# Shaping a minibinder against a gamma-glutamylcyclotransferase

A tryptophan on a largely hydrophobic helix marked the centre of the binding site on this gamma-glutamylcyclotransferase from Alphaproteobacteria. Two helices of an 80-residue minibinder met around its ring. All structures and binding outcomes described here were computed rather than measured.

Target sequence: MARSEVGDGLQSAMPSIWQHAHDLEVQYPNHSDWSLSDFALCARSWLQHLWRTHLMTFHYFAYGSNMLPARLINRCRSAKLLGTGIARDFRLDFTKQSKDGSGKAALRAAPGAHVPGVIFEVDLAERSTLDQHEGFGYRREDAFVVEDSVPGSTRMTNTYLATLSDPQVKPFDWYLATVIAGAMFHKMDDAHVAALRGIAFIEDTDKERKTRAAAIAAMYAHGIDDYRTLLEWPR

Starting binder: MTREERKQRIKRLLRETFEKNKDKLRSPDSFSRIMRKFIKKNLGVPLKNAEEFVYYAYVDDVFDEALFEVLDELIEEGKR

Modelled complex:
């Protein structure tokens, strides 16, 4: 049998999903009188077996408040940190319009720029929960390519892209602090942390806001007792 | 476009693609290559290899449903 360049199982102790699919194909002969119906039967069986046995998770690229692990884990219990990543040809602002009147993180197309973020692995069963938490004014992008921490390596991710924008909105103090806390936890470049600290924000006067309380609890879990110390307050 | 409308559009295009390429659909490799071209052309997503096809087809909201429904239709037609 000819050696193939395609199967990871020839060079790895943890064979790829594709190597299992290729092994299954070898059990179903491929002949010249192969009908479209014959192909459909094999393809269906092949995909059904592969999907049932191997793919249970998705990769999520976070560039806002969900970079802080405790915040994401409180929302999606299965979240596991894979590492940092980079969104090429984007810039970050905080002009995504939210129902609470504040701005949230948004990626904007910007050739030559980049935005650091964090890659998590999350059970696919929790994706609808994550969708609900992201909520109004974002759309999920399922094929968002980021550079991961391995040189020359990219990864296809799910991320959330703003669909509603208002250049006049500003993030709440606690929201921006949560983004800064995440950036610091992951030891992102000093330039990125400095850029975040330079973002204009507004003080949230609603001390009973549940999303505020959740963010404060997440920062406390990371040893930040007073999020106000992360911010550069205007006079 | 609703989820169901998107699914039905994908099903129609998949059906056309399979019928047009029936002489080429003979292995997982040719299936993957044709599906990667399909997804790039019709959904705007470039896919590097078969592993990315399998992942993307699984995580898309409707693609796996659309694909299995078309495959099932083809199987039933072959019974006659």
């Amino acid at each position: 049998m000819a050696r193939s360049e395609v199967g990871d199982g020839l060079q790895s102790a943890m064979p790829s999903i594709w190597q299992h699919a290729h092994d299954l194909e070898v059990q179903y002969p491929n002949h010249s009188d192969w009908s479209l119906s014959d192909f459909a039967l094999c393809a269906r069986s092949w995909l059904q077996h592969l999907w049932r046995t191997h793919l249970m998770t998705f990769h999520y690229f976070a560039y806002g408040s969900n970079m802080l692990p405790a915040r994401l884990i409180n929302r999606c219990r299965s979240a596991k940190l894979l590492g940092t990543g980079i969104a090429r040809d984007f810039r970050l602002d905080f002009t995504k319009q939210s129902k609470d009147g504040s701005g949230k993180a948004a990626l904007r197309a910007a050739p030559g720029a980049h935005v650091p973020g964090v890659i998590f692995e999350v059970d696919l069963a929790e994706r609808s929960t994550l969708d609900q938490h992201e909520g109004f004014g974002y759309r999920r992008e399922d094929a968002f390519v980021v550079e991961d921490s391995v040189p020359g390596s990219t990864r296809m991710t799910n991320t959330y892209l703003a669909t509603l924008s208002d250049p006049q909105v500003k993030p709440f103090d606690w929201y921006l602090a949560t983004v800064i806390a995440g950036a610091m936890f992951h030891k992102m470049d000093d330039a990125h942390v400095a850029a975040l600290r330079g973002i204009a924000f507004i003080e949230d006067t609603d001390k009973e806001r549940k999303t505020r309380a959740a963010a404060i609890a997440a920062m406390y879990a990371h040893g930040i007792d007073d999020y106000r110390t992360l911010l550069e307050w205007p006079r | 476009m609703t989820r169901e409308e998107r699914k039905q559009r994908i099903k129609r295009l998949l059906r056309e693609t399979f019928e047009k390429n029936k002489d080429k659909l003979r292995s997982p490799d040719s299936f993957s290559r044709i599906m990667r071209k399909f997804i790039k052309k019709n959904l705007g997503v470039p896919l590097k290899n078969a592993e990315e096809f399998v992942y993307y087809a699984y995580v898309d909201d409707v693609f796996d449903e659309a694909l299995f429904e078309v495959l099932d239709e083809l199987i039933e037609e072959g019974k006659r």

That tryptophan, Trp51, lay against the binder's third and fourth helices. The third also reached the target's strands, while the second sat by target Trp18 and Trp46. Each variant was made from the current lead, initially the starting design, and compared with it.

## The helical face around target Trp51

The first variant carried leucine in place of binder Ala57 and lysine in place of Asp60, and its predicted binding was on par with that of the current lead. The binder shifted, and position 57, in its third helix, exchanged target Trp51 for Trp18. Loop residue 60 no longer set a negative charge beside target Asp142, but the lysine found no steady partner. Neither change was kept.

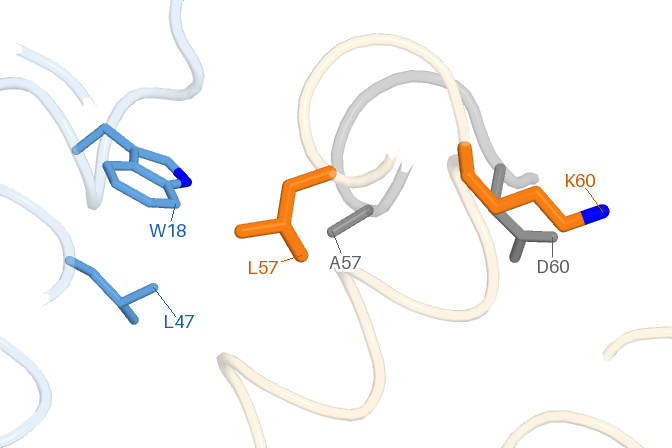
Leucine in place of Ala57 and lysine in place of Asp60, with the old binder laid onto the new pose, old side chains gray, new ones orange, and target Trp18 and Leu47 blue. Each close-up shows one of several predicted models, with close polar atoms joined by dashes; the description keeps to bonds found in a majority of the models.

Against the current lead, histidine in place of binder Ser27 with tyrosine in place of Asp72 likely lost heavily on predicted binding. The loop serine had only grazed target Glu25, whereas the fourth-helix aspartate had formed a salt bridge with target Arg44. Losing that charge pair may have mattered, but the variant could not be placed reliably on the target.

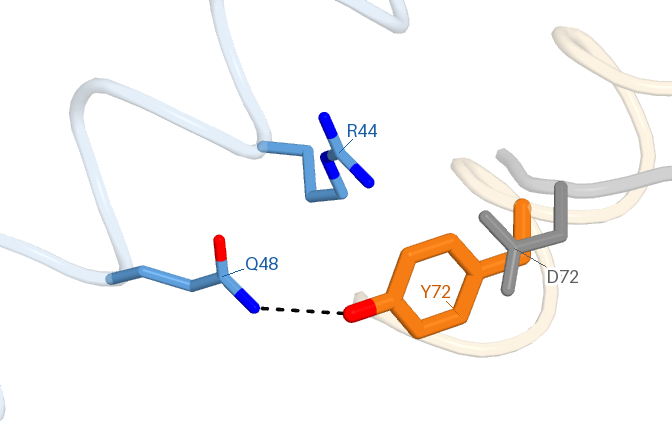
Tyrosine in place of binder Asp72, with target Arg44 and Gln48.

With tryptophan in place of binder Tyr58 and tyrosine in place of Leu74, modelled binding was essentially unaltered. In the third helix, Trp58 still touched target Trp51 and Leu124, trading a hydrogen bond to the target's Leu55 backbone for packing against Met56. In the fourth, Tyr74 retained target Leu36, left Ala40 and hydrogen-bonded through its backbone to Ser37. The pair was set aside.

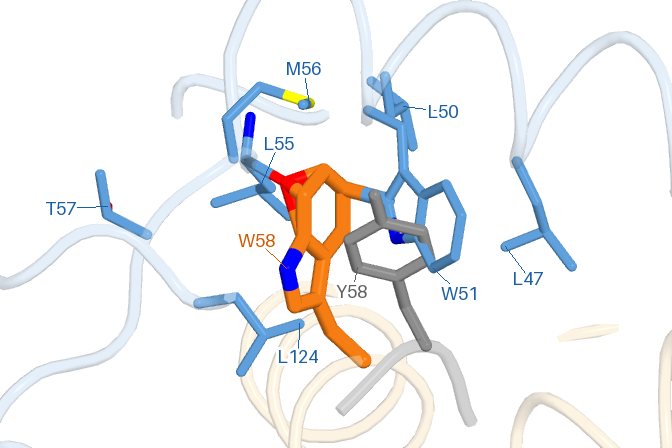
Tryptophan in place of binder Tyr58, with target Trp51, Leu55, Met56 and Leu124.

Phenylalanine in place of Leu71 rendered the binder neither more nor less potent in the predictions. This fourth-helix position kept target Ala40, Ala43 and Arg44 and added Phe39, while binder Leu67 lost touch with target Leu47. The surface apparently had room for a ring without rewarding it, and leucine stayed.

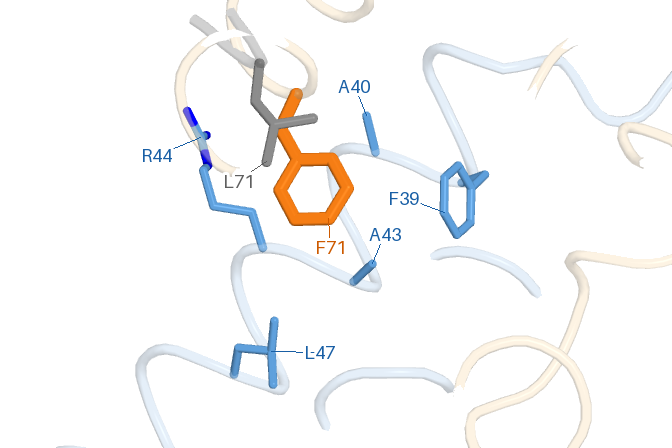
Phenylalanine in place of binder Leu71, with target Phe39, Ala40, Ala43 and Arg44.

In silico, affinity declined steeply with isoleucine in place of binder Phe31 and lysine in place of Leu67. From the second helix, Phe31 had rested against target Phe39, Ala43, Trp46 and Leu47, the last of which Leu67 also touched from the fourth. Both changes therefore bore on one hydrophobic patch, but no dependable arrangement of the complex emerged, and their effects could not be separated.

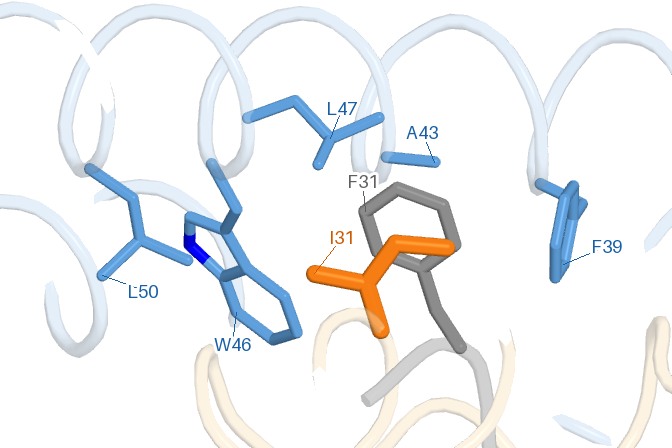
Isoleucine in place of binder Phe31, with target Phe39, Ala43, Trp46 and Leu47.

Given glutamine in place of binder Asp72, predicted binding dropped. The salt bridge and packing with target Arg44 gave way to a hydrogen bond, and the binder's third helix lost hydrogen bonds to target Trp51 and Leu55. This single change suggested that the arginine was better served by a negative partner, consistent with the earlier tyrosine variant.

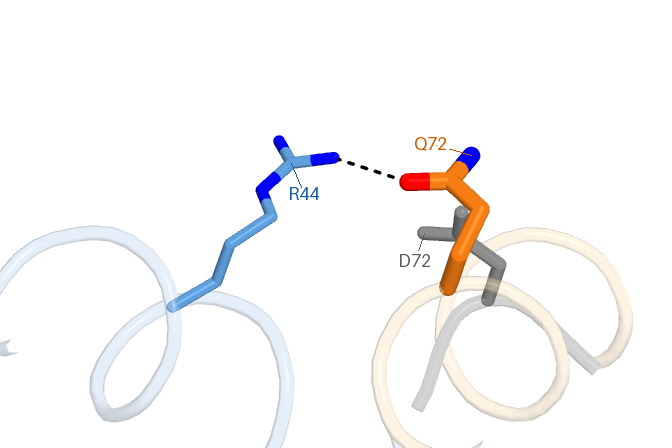
Glutamine in place of binder Asp72, with target Arg44.

The next variant had asparagine in place of binder Tyr58, and its computed binding roughly matched that of the current lead. The smaller residue gave up packing against target Leu55 and Leu124 but preserved the Trp51 contact and the hydrogen bond to the Leu55 backbone. A ring thus seemed dispensable here, although the change was not adopted on its own.

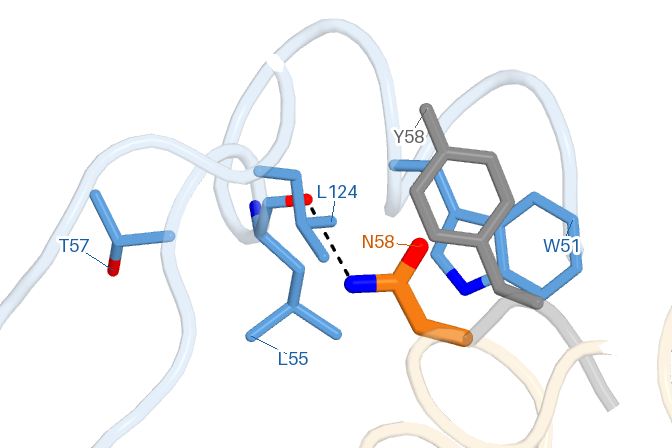
Asparagine in place of binder Tyr58, with target Trp51, Leu55, Thr57 and Leu124.

Against the current lead, asparagine in place of binder Tyr58 together with arginine in place of Asp64 likely won on predicted binding. Asn58 behaved as before, and position 64, in the fourth helix, lay against target Trp51 with either side chain. Since asparagine alone had tied, the gain pointed to arginine, at least in this pairing. Its long, cationic side chain may suit an indole ring, though the contacts did not settle the reason. Both changes were carried forward.

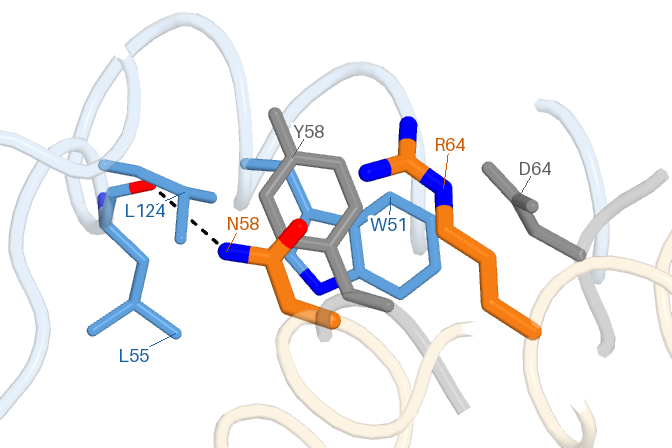
Asparagine in place of binder Tyr58 and arginine in place of Asp64, with target Trp51, Leu55 and Leu124.

## The target's amino-terminal region

With lysine in place of binder Arg26 and valine in place of binder Ser32, modelled binding was enhanced. The loop lysine touched target Glu25 and Trp34, as arginine had. In the second helix, Val32 reached target Glu5 and Trp46, where the current lead's serine had no steady contact. Nearby, binder Asp29 engaged target Ser4 and the Glu5 backbone, and binder Arg36 formed a salt bridge with that glutamate. Nonpolar packing on the tryptophan plausibly helped, but neither change was tested alone. Both entered the current lead.

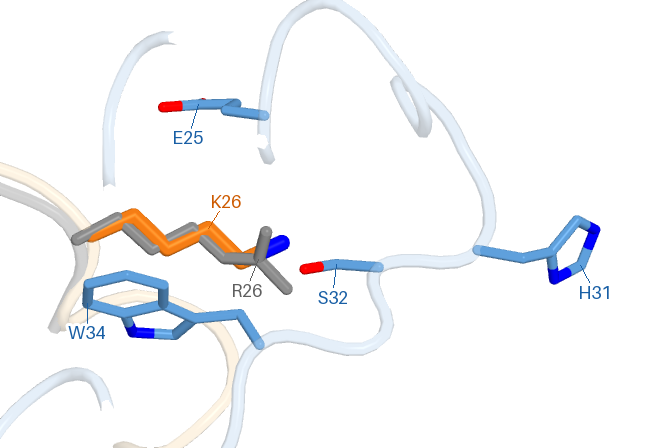
Lysine in place of binder Arg26, with target Glu25, His31, Ser32 and Trp34.

## The aromatic contacts

Lysine in place of Glu52 and asparagine in place of Phe68 rendered the binder far less potent in the predictions. Position 52, in the third helix, lost only a marginal contact with target Met156. In the fourth, Phe68 had spanned target Arg44, Leu47, Gln48 and Trp51, whereas asparagine reached only Trp51. The missing ring was the likelier cause, although the pairing left this unproven.

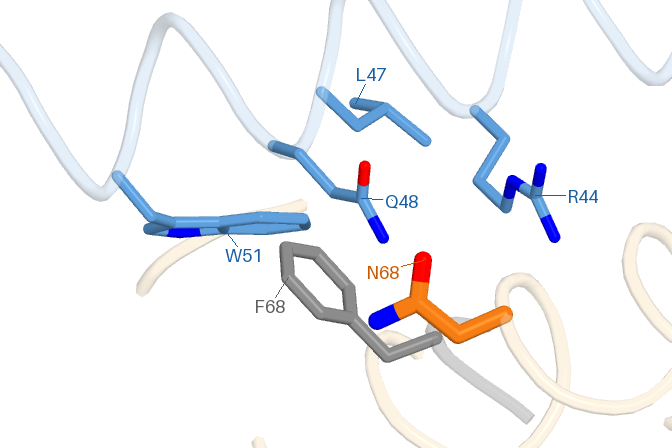
Asparagine in place of binder Phe68, with target Arg44, Leu47, Gln48 and Trp51.

In silico, the affinity of the variant with tyrosine in place of binder Phe68 declined relative to the current lead. Tyrosine held on to target Arg44 and Leu47 but lost Gln48 and Trp51. Even an added hydroxyl appeared to fit poorly, suggesting a preference for a nonpolar ring.

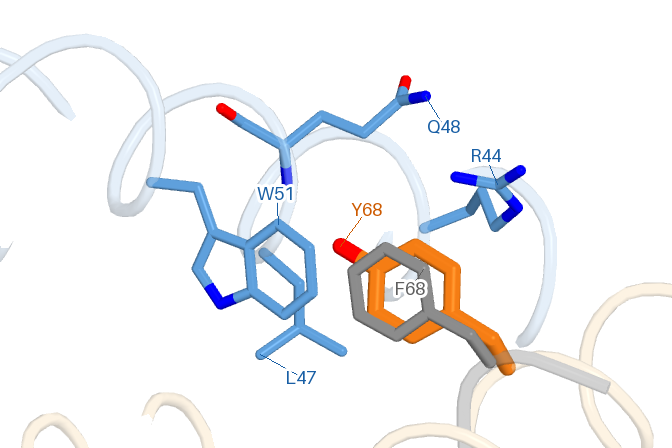
Tyrosine in place of binder Phe68, with target Arg44, Leu47, Gln48 and Trp51.

Given serine in place of binder Lys26 and proline in place of Phe31, predicted binding dropped sharply. Serine left target Glu25, kept Trp34 and hydrogen-bonded to the target's His31 backbone. Proline retained only target Phe39 from the broad patch beneath the ring, and binder Leu25 lost its backbone hydrogen bond to target Trp34. Proline, lacking an amide hydrogen, may also have distorted the second helix, though its effect was not isolated.

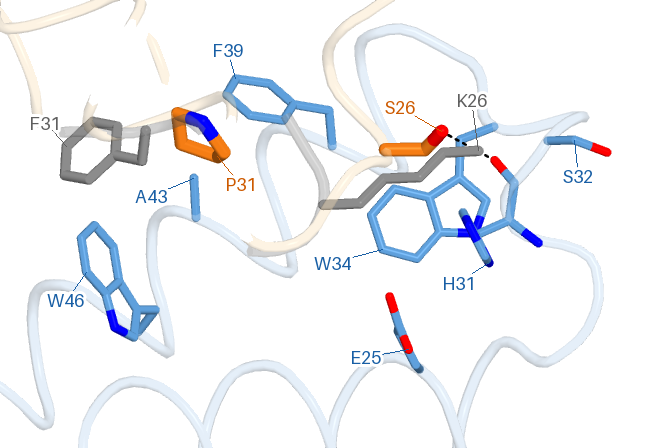
Serine in place of binder Lys26 and proline in place of Phe31, with target Glu25, His31, Trp34, Phe39 and Trp46.

Another variant combined valine in place of binder Tyr55 with tyrosine in place of Ala57, and its computed binding was much weaker than that of the current lead. Tyr55 had lain against target Phe58 and Met156 and hydrogen-bonded to the His59 backbone, whereas valine merely brushed Met156. Tyr57 engaged target Leu47, Leu50 and Trp51, far more than alanine had, and the binder shifted. Lost strand contacts, added bulk in the third helix, or both could have been responsible.

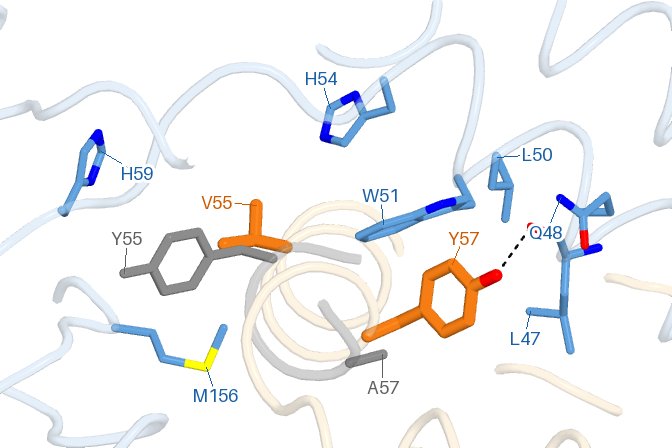
Valine in place of binder Tyr55 and tyrosine in place of Ala57, with target Leu47, Leu50, Trp51, His59 and Met156.

Against the current lead, aspartate in place of binder Phe31 likely tied on predicted binding. It surrendered most of the hydrophobic patch but kept target Phe39 and hydrogen-bonded to target Tyr28, while binder Val32 reached target Trp18. These contacts may have compensated, so ring loss alone could not explain the isoleucine and proline variants. Binder Asp29 also released the target's amino terminus, as in the preceding weaker variants, making that loss a doubtful explanation for them. Phe31 was retained.

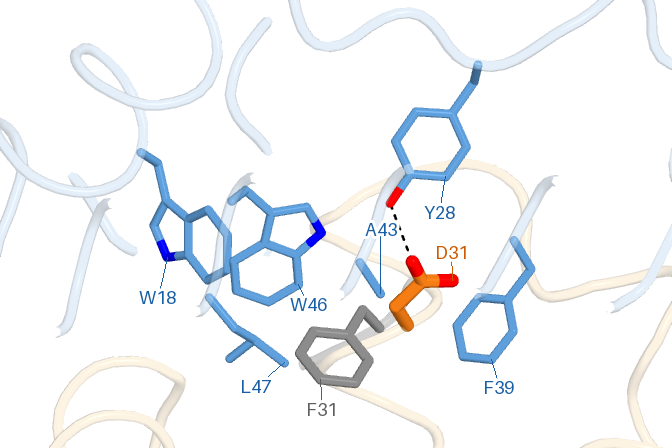
Aspartate in place of binder Phe31, with target Trp18, Tyr28, Phe39 and Trp46.

## The edge near target Leu124 and Asp142

With asparagine in place of binder Asp60, modelled binding was enhanced. The loop aspartate had faced the like charge of target Asp142, and the similarly sized neutral amide hydrogen-bonded to it instead. Binder Val59 also gained contact with target Leu124. Turning repulsion into a bond probably explained the gain, since the earlier lysine, in a paired variant that tied, had made no such bond. Asn60 was kept.

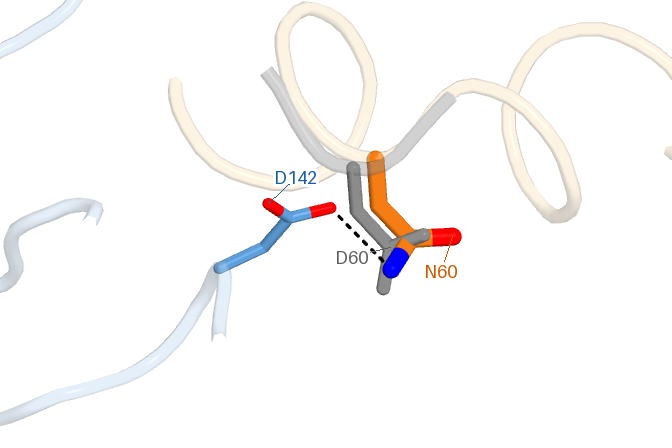
Asparagine in place of binder Asp60, with target Asp142.

Given methionine in place of binder Asn58, predicted binding stayed level. Like tryptophan before it, methionine lay against target Trp51, Met56 and Leu124 without bonding to the Leu55 backbone. Broader packing and the hydrogen bond again seemed interchangeable, and asparagine remained.

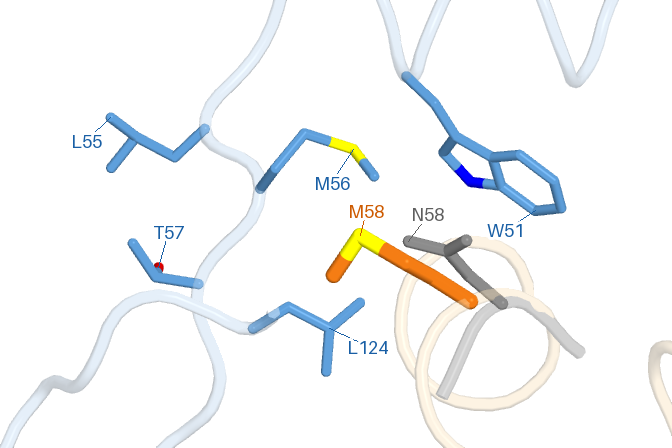
Methionine in place of binder Asn58, with target Trp51, Leu55, Met56 and Leu124.

## The interface as a whole

The best design overall carried Lys26, Val32, Asn58, Asn60 and Arg64. Its interface was modelled with confidence, and its predicted binding was far better than that of the starting design.

Final binder: MTREERKQRIKRLLRETFEKNKDKLKSPDSFVRIMRKFIKKNLGVPLKNAEEFVYYANVNDVFREALFEVLDELIEEGKR

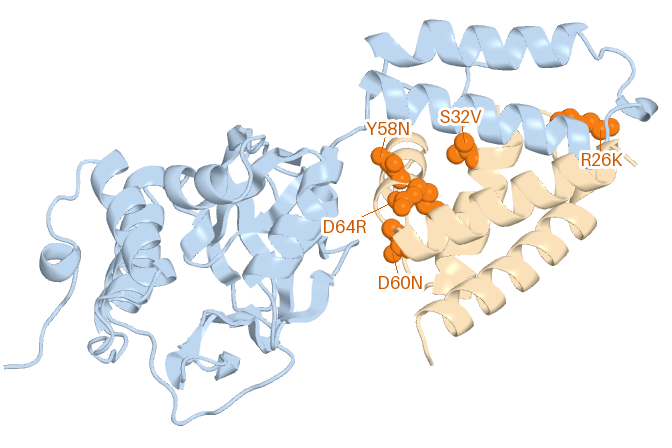
The whole final complex, with the target pale blue, the binder pale orange and side chains that differ from the start as orange spheres.

Along the target's central helix, the predictions favored a binder with the nonpolar ring of Phe68 against target Leu47 and Trp51, and the negative charge of Asp72 opposite target Arg44. At the edge, they favored neutral, hydrogen-bonding Asn60 beside target Asp142. Binder Arg64 was preferred in the company of Asn58, and Lys26 and Val32 as a pair. Keeping the binder's aromatic Tyr55 on the target's strands and a small residue at 57 was also supported, though only jointly.

Binder position 58 accepted aromatic, aliphatic or amide side chains, and 71 accepted leucine or phenylalanine. Position 31 tolerated phenylalanine or aspartate, whereas the paired variants containing isoleucine or proline fared badly. Above all, the predictions argued against a polar group at binder position 68, loss of the acid at 72, and a negative charge at 60.